Designing a minibinder for an Hsp20/alpha crystallin family protein

The target is an Hsp20/alpha crystallin family protein from Thiohalomonas denitrificans.

Target sequence: MARHKEQFWLTRRMRVSAERRIQPLRWRPPTDIYRTGYGWMVKFELAGVEEEAVQVLLQGHWLRLSGSRVDLECSKGAEPHTLEITYSHFERTVELPIEAEGARLETEYRCGMFLVHIIEEGTTS

Starting minibinder sequence: PPYERFRTERFDVEARRDRNSRGRPVYVVLLFLRGAPEPTIFMQNVRAPRIRDAVAAAVASADRALQ

All structures and binding changes described here come from computational prediction, and none was observed in an experiment.

Round 1 makes the mutation M43F, which is predicted to be very harmful. M43 sits on the binder's fourth strand and lies against Q55 and L57 of the target. With phenylalanine there, the model cannot place the binder reliably. Methionine bends to fit a surface, and a rigid ring may not fit the same space. The starting design stays.

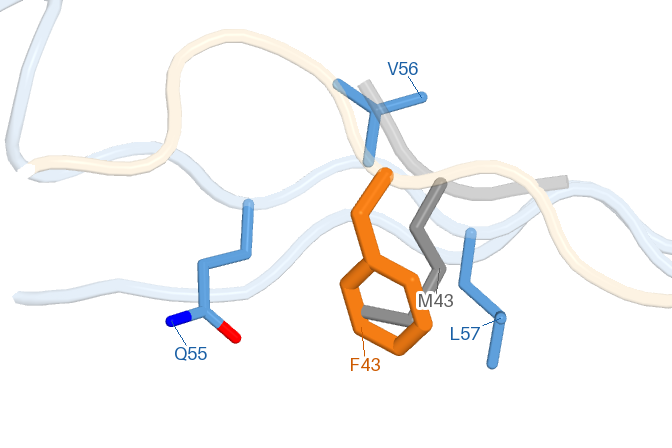
M43F beside target residues Q55, V56 and L57, with the old side chain in gray, the new one in orange and the target's residues in blue. In every panel, a dashed line is a polar contact in that particular model; the description keeps to bonds found in a majority of the models.

Round 2 tries S21N, and the prediction is that it does great harm. S21, in a binder loop, hydrogen bonds to target E51 through both its backbone and its side chain. The variant has no dependable bound structure and is dropped. Asparagine is also polar, but its longer amide probably cannot reproduce the geometry of serine's short hydroxyl.

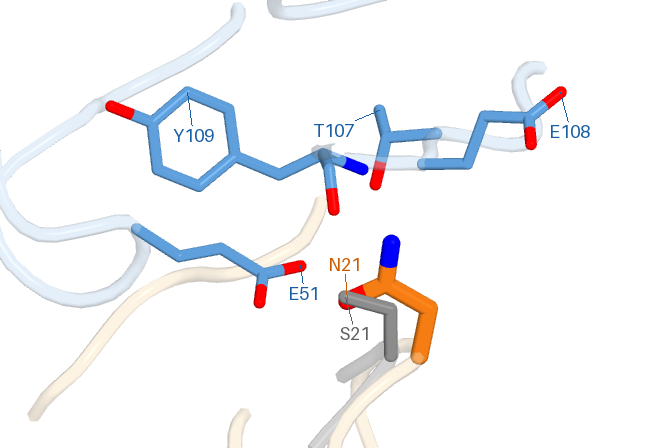
S21N laid onto the earlier design's pose, near target E51, T107, E108 and Y109.

In round 3, Q44E+A65V is predicted to be strongly harmful. Binder Q44 pairs its backbone with target V56 and rests its side chain on target L105, while A65, on the binder's helix, only grazes target L57 and Q59. The new docking is too uncertain to read. A negative charge beside a leucine could be costly, though the valine may share the blame. Neither is kept.

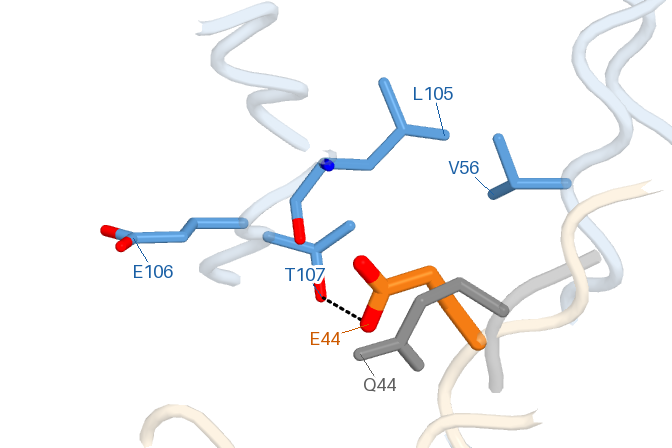
Q44E with target V56, L105, E106 and T107.

Round 4 brings M43Y+V46L, also predicted to be very harmful. Binder V46 has no lasting contact with the target, whereas M43 covers target Q55 and L57. No reliable complex emerges, so the starting design remains. The result fits the idea that a ring suits position 43 poorly, although the leucine's effect cannot be separated out.

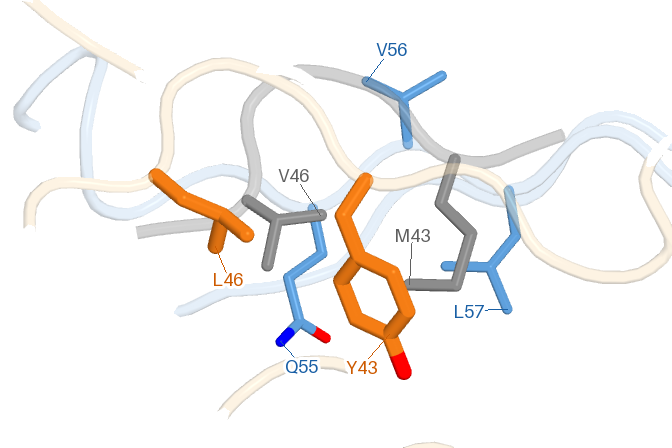
M43Y+V46L, with target Q55, V56 and L57.

For round 5 the mutation is I41H, and the predicted harm is large. I41, on the binder's fourth strand, leans on target L57 and Q59. Histidine leaves the binder without a well-defined placement and is discarded. Isoleucine is hydrophobic and favors strands, so a polar ring plausibly weakens both the side-chain contact and the strand presenting it.

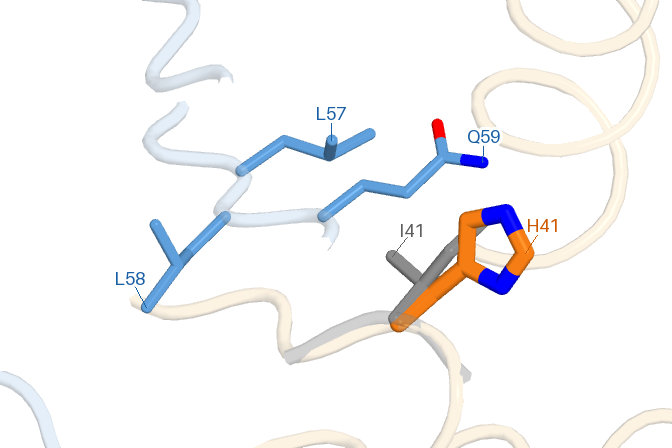
I41H laid onto the earlier design's pose, next to target L57, L58 and Q59.

Round 6 tests P1N+F42W, which is predicted to be very helpful. Binder position 1 has no consistent target contact before or after. W42, like F42, pairs its backbone with target L58 and lies against target R104 and L105. The partners are unchanged, but the larger ring may cover them more fully. That makes tryptophan the likelier contributor, though it is not tested alone. Both mutations enter the best design so far.

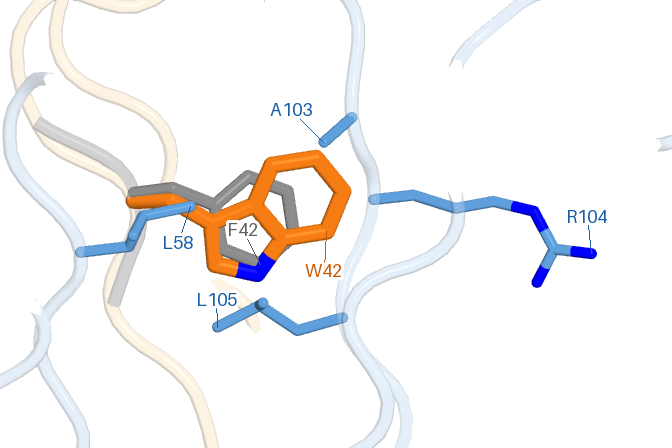
F42W among target L58, A103, R104 and L105.

Round 7, L31A+M43L, is predicted to be severely harmful. Binder L31, on the third strand, makes no regular contact with the target, and M43 now touches target L57. The model finds no trustworthy arrangement for the variant. Shrinking L31 could loosen the binder's own fold, or leucine could fit poorly at 43 in this setting. The pair is set aside.

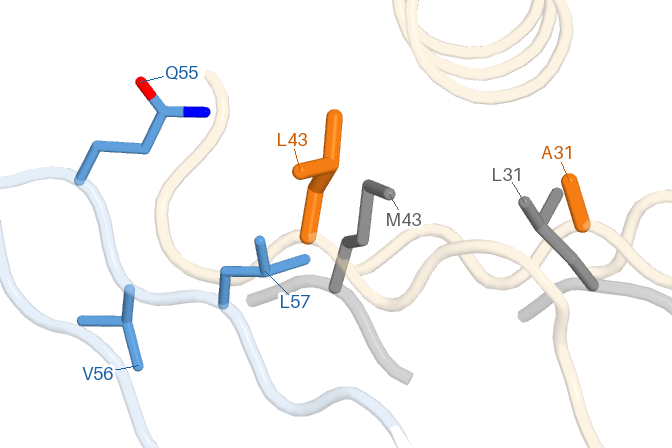
L31A+M43L, with target Q55, V56 and L57.

In round 8, R47T is predicted to be helpful. R47, in the loop after the binder's fourth strand, rests against target E52, and T47 instead hydrogen bonds to that residue's backbone. Arginine might seem the natural partner for a glutamate, but it forms no salt bridge here. A short side chain making a defined hydrogen bond appears to serve better, and T47 is carried forward.

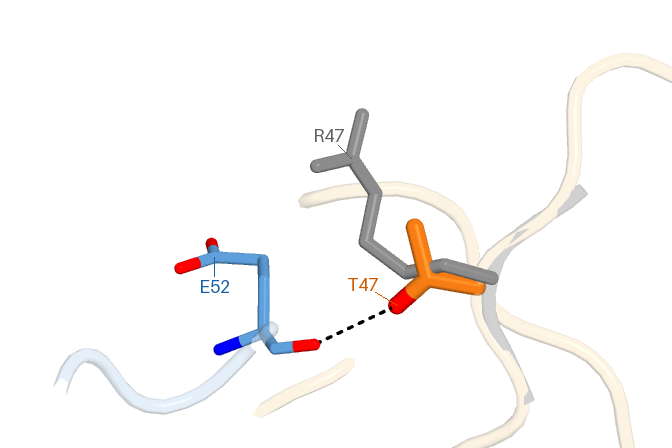
R47T beside target E52.

Round 9 introduces M43L+N45L, and the model predicts that the pair is helpful. Before, binder M43 lay against target Q55 and L57, and N45 hydrogen bonded to the backbone of target E51 and V54. Now the binder shifts. L43 pairs its backbone with target V56 and nestles against V56, L105 and T107, while L45 lies along target E51 and E52. Binder V26 gains contact with target E52, and binder E38 and P39 reach target G60, with P39 pairing backbone to backbone. Some loop contacts go: binder N20 leaves target E51, S21 loses a hydrogen bond to the backbone of target Y109, and R22 loses its salt bridge to target E52.

In effect, the strand slides by one residue. Target L58 now pairs with binder 41 instead of 42, and target V56 with binder 43 instead of 44. Because side chains alternate sides along a strand, I41 and L43 now face target L105, while W42 moves over to target Q55 and L57. Longer pairing and better hydrophobic burial may explain the gain. M43L fared badly in round 7, so its effect seems to depend on the accompanying mutation. Both leucines join the best design so far.

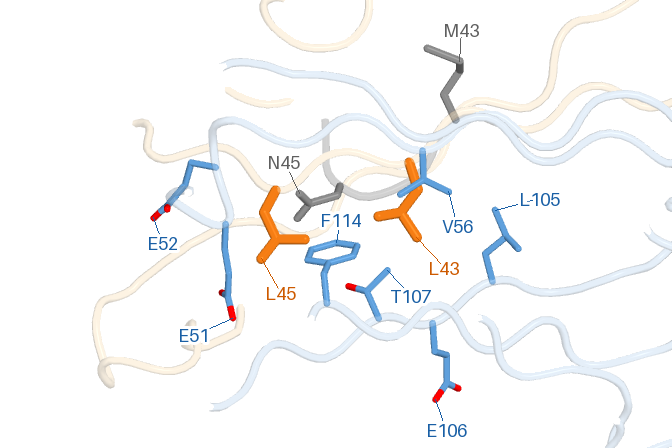
M43L+N45L, with target E51, E52, V56, L105 and T107.

Round 10 makes S21N+L43W, predicted to be highly harmful. Binder S21 still hydrogen bonds to target E51 and also touches target Y109, and L43 occupies the patch formed by target V56, L105 and T107. The variant cannot be docked with confidence and is not kept. Tryptophan may be too large for that patch, but S21N was damaging alone in round 2 and could account for the result.

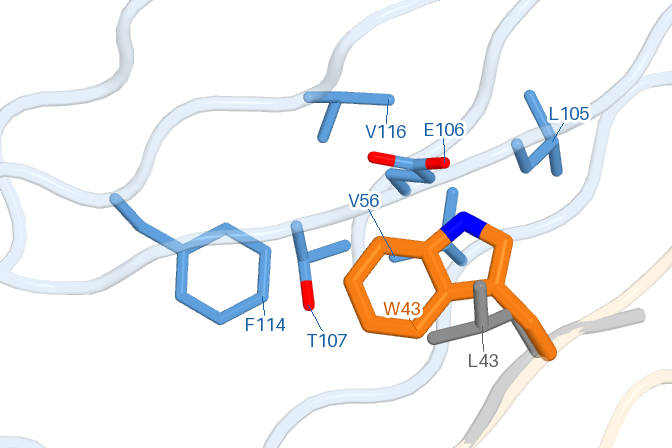
L43W laid onto the earlier design's pose, near target V56, L105, T107 and F114.

Round 11 pairs N20K+Q44V, with a very harmful predicted effect. Binder N20 hydrogen bonds to target E52, but K20 finds no stable partner despite its positive charge. Neighboring S21 loses its hold on target E51 and Y109. V44 touches target Q55 just as Q44 did, and binder S61 gains a hydrogen bond to that same glutamine. The lost contacts point to the lysine disturbing the loop, though this is an inference. Both mutations are dropped.

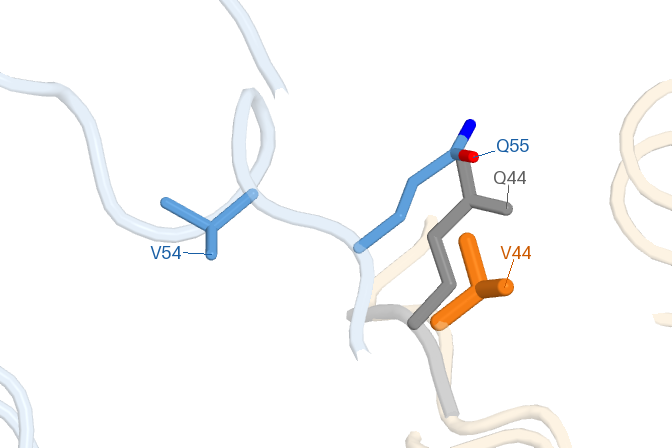
Q44V beside target V54 and Q55.

In round 12, A65G is predicted to be harmless, leaving things about the same. On the binder's helix, A65 only brushes target R64, and G65 makes a backbone hydrogen bond to it. Glycine tends to destabilize helices, which might offset that bond, or this peripheral contact may simply matter little. The best design so far keeps alanine.

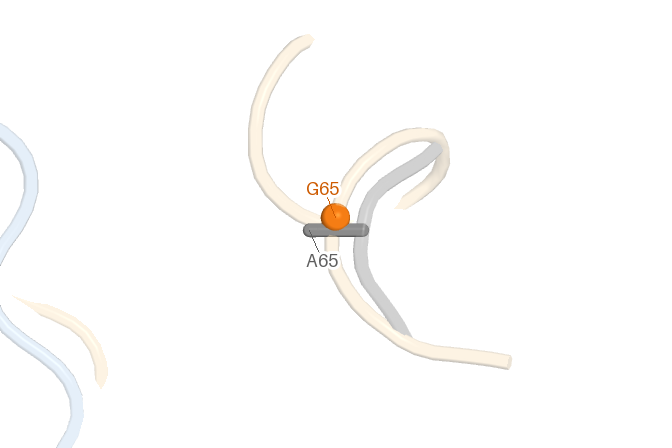
A65G, with no target residue close enough to be drawn.

Round 13 tries R24H, which is predicted to be essentially neutral. In the starting design, R24 on the binder's third strand formed a salt bridge with target E52. By now it has no persistent target contact, and histidine makes none either, so there is apparently little to lose. R24 stays.

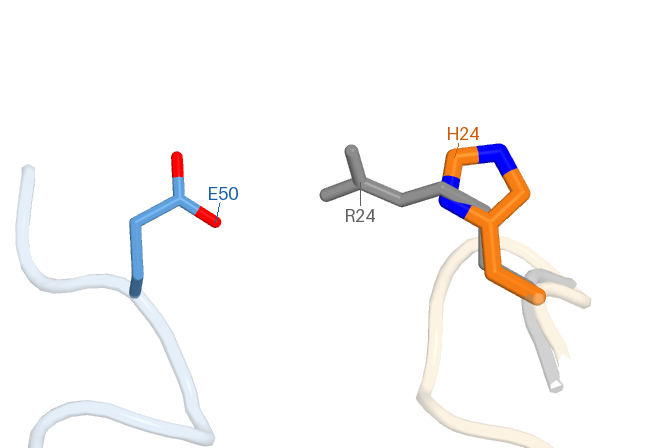
R24H near target E50.

Round 14 combines I41L+A65R, and the prediction is harmful. Binder L41 preserves the backbone pairing with target L58 and the contact with L105, but loses isoleucine's side-chain contact with L58. R65 reaches further than alanine, hydrogen bonding to target Q55 and S66, yet it brings a positive charge close to target R64. Binder L43 also loses side-chain contact with target V56, and binder L66 with target L57. Looser packing and charge repulsion may outweigh the new bonds. Neither mutation is retained.

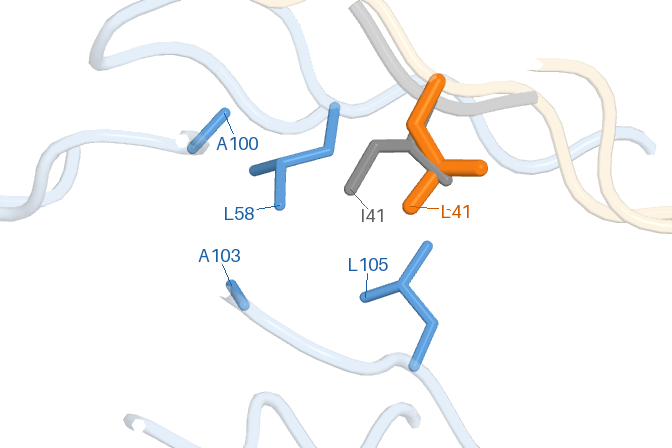
I41L with target L58, A100, A103 and L105.

In round 15, P39S+L45E is predicted to be very harmful. Binder P39 pairs with the backbone of target G60 and sits against target A100 and E101, while L45 lies on target E51 and E52. The variant yields no credible complex and is rejected. A glutamate placed among the target's glutamates should be repelled, and serine gives up proline's rigidity, so either could be responsible.

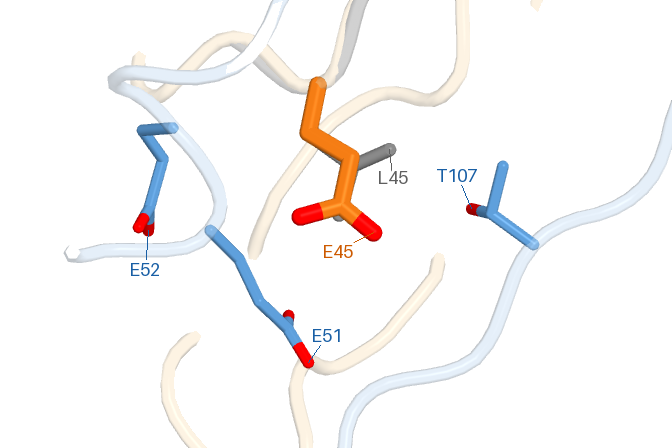
L45E laid onto the earlier design's pose, by target E51, E52 and T107.

Round 16 makes Q44N+L45M, and great harm is again predicted. Binder Q44 touches target Q55, and L45 touches target E51 and E52. Although both substitutions are chemically mild, the model no longer settles on a bound position, and the contacts do not explain why. Asparagine's lower preference for strands is one possibility. The best design so far is unchanged.

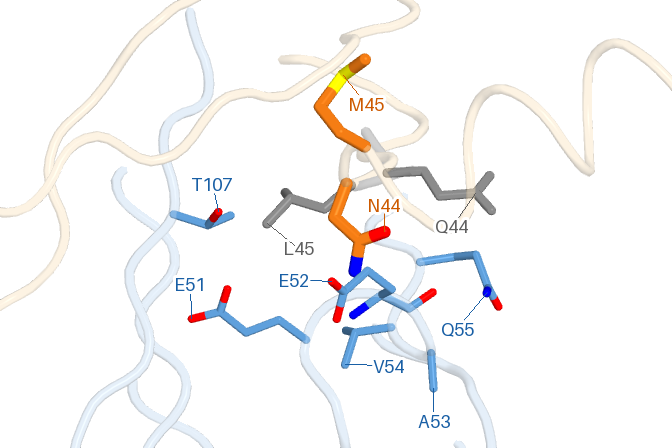
Q44N+L45M laid onto the earlier design's pose, with target E51, E52, V54 and Q55.

Round 17, P39L+W42S, is predicted to be harmful. Binder L39 keeps the backbone pairing with target G60 and the contact with A100, but no longer touches E101. Where W42 covered target Q55 and L57, the small S42 only skims the surface. Binder T40 also loses target Q59, and L45 loses target E52. Removing the broad ring is a plausible cause, though the proline changes too. P39 and W42 stay.

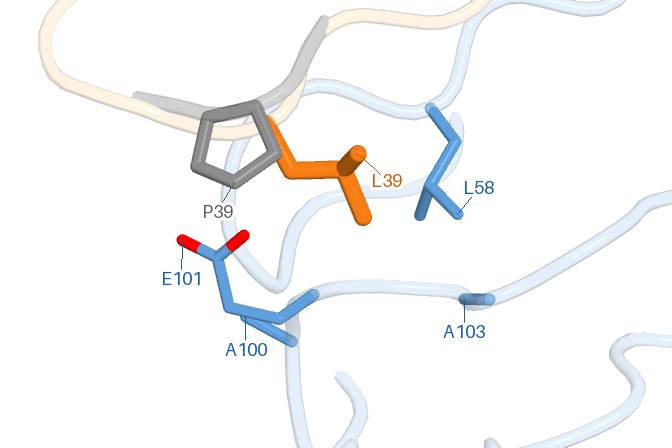
P39L with target L58, A100, E101 and A103.

Round 18 tests I41T+L43F, which the model predicts to be harmful. Binder T41 keeps its backbone pairing and its contact with target L105, but its side chain no longer reaches target L58. F43 has the same partners as L43. Binder L30 gains contact with target L105, while P39 slips off target A100 and E101, and binder E38 comes near the like-charged target E99. As in round 14, replacing I41 coincides with losing the L58 side-chain contact, although the ring at 43 may also contribute. The pair is not adopted.

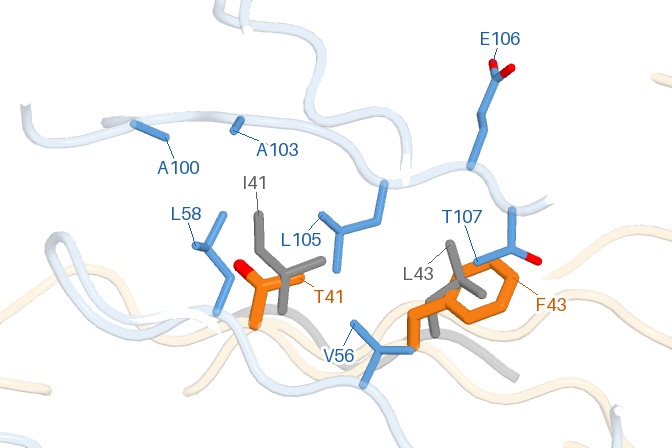
I41T+L43F, with target V56, L58, L105 and T107.

The overall best is the design from round 9, carrying P1N+F42W+M43L+N45L+R47T. It is predicted to bind far better than the starting design, and its interface is modelled with confidence.

Final sequence: NPYERFRTERFDVEARRDRNSRGRPVYVVLLFLRGAPEPTIWLQLVTAPRIRDAVAAAVASADRALQ

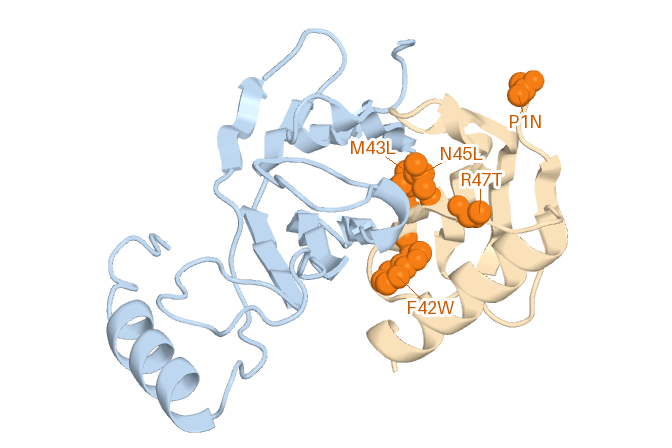
The whole final complex, with the target in pale blue, the binder in pale orange and the side chains that differ from the start as orange spheres.

Against this target, the predictions favor a binder strand that pairs edge to edge with the target's, matching binder 39, 41 and 43 to target G60, L58 and V56. On one face they favor aliphatic side chains: isoleucine at 41 against target L58 and L105, and leucine at 43 against target V56, L105 and T107. On the other face they favor a broad aromatic at 42 over target Q55 and L57, with glutamine beside it at 44. Proline at 39 and leucine at 45 flank this stretch. Most of these preferences rest on paired mutations, so individual contributions remain uncertain.

Around target E51 and E52, the predictions favor short, neutral hydrogen-bonding side chains: asparagine at binder 20, serine at 21 and threonine at 47. Opposite charge alone does not appear to be enough there. They disfavor rings at binder 43, a polar residue at 41 and asparagine at 21. More tentatively, they argue against a small side chain at 42, an acid at 45 near the target's glutamates, and an arginine at 65 near target R64.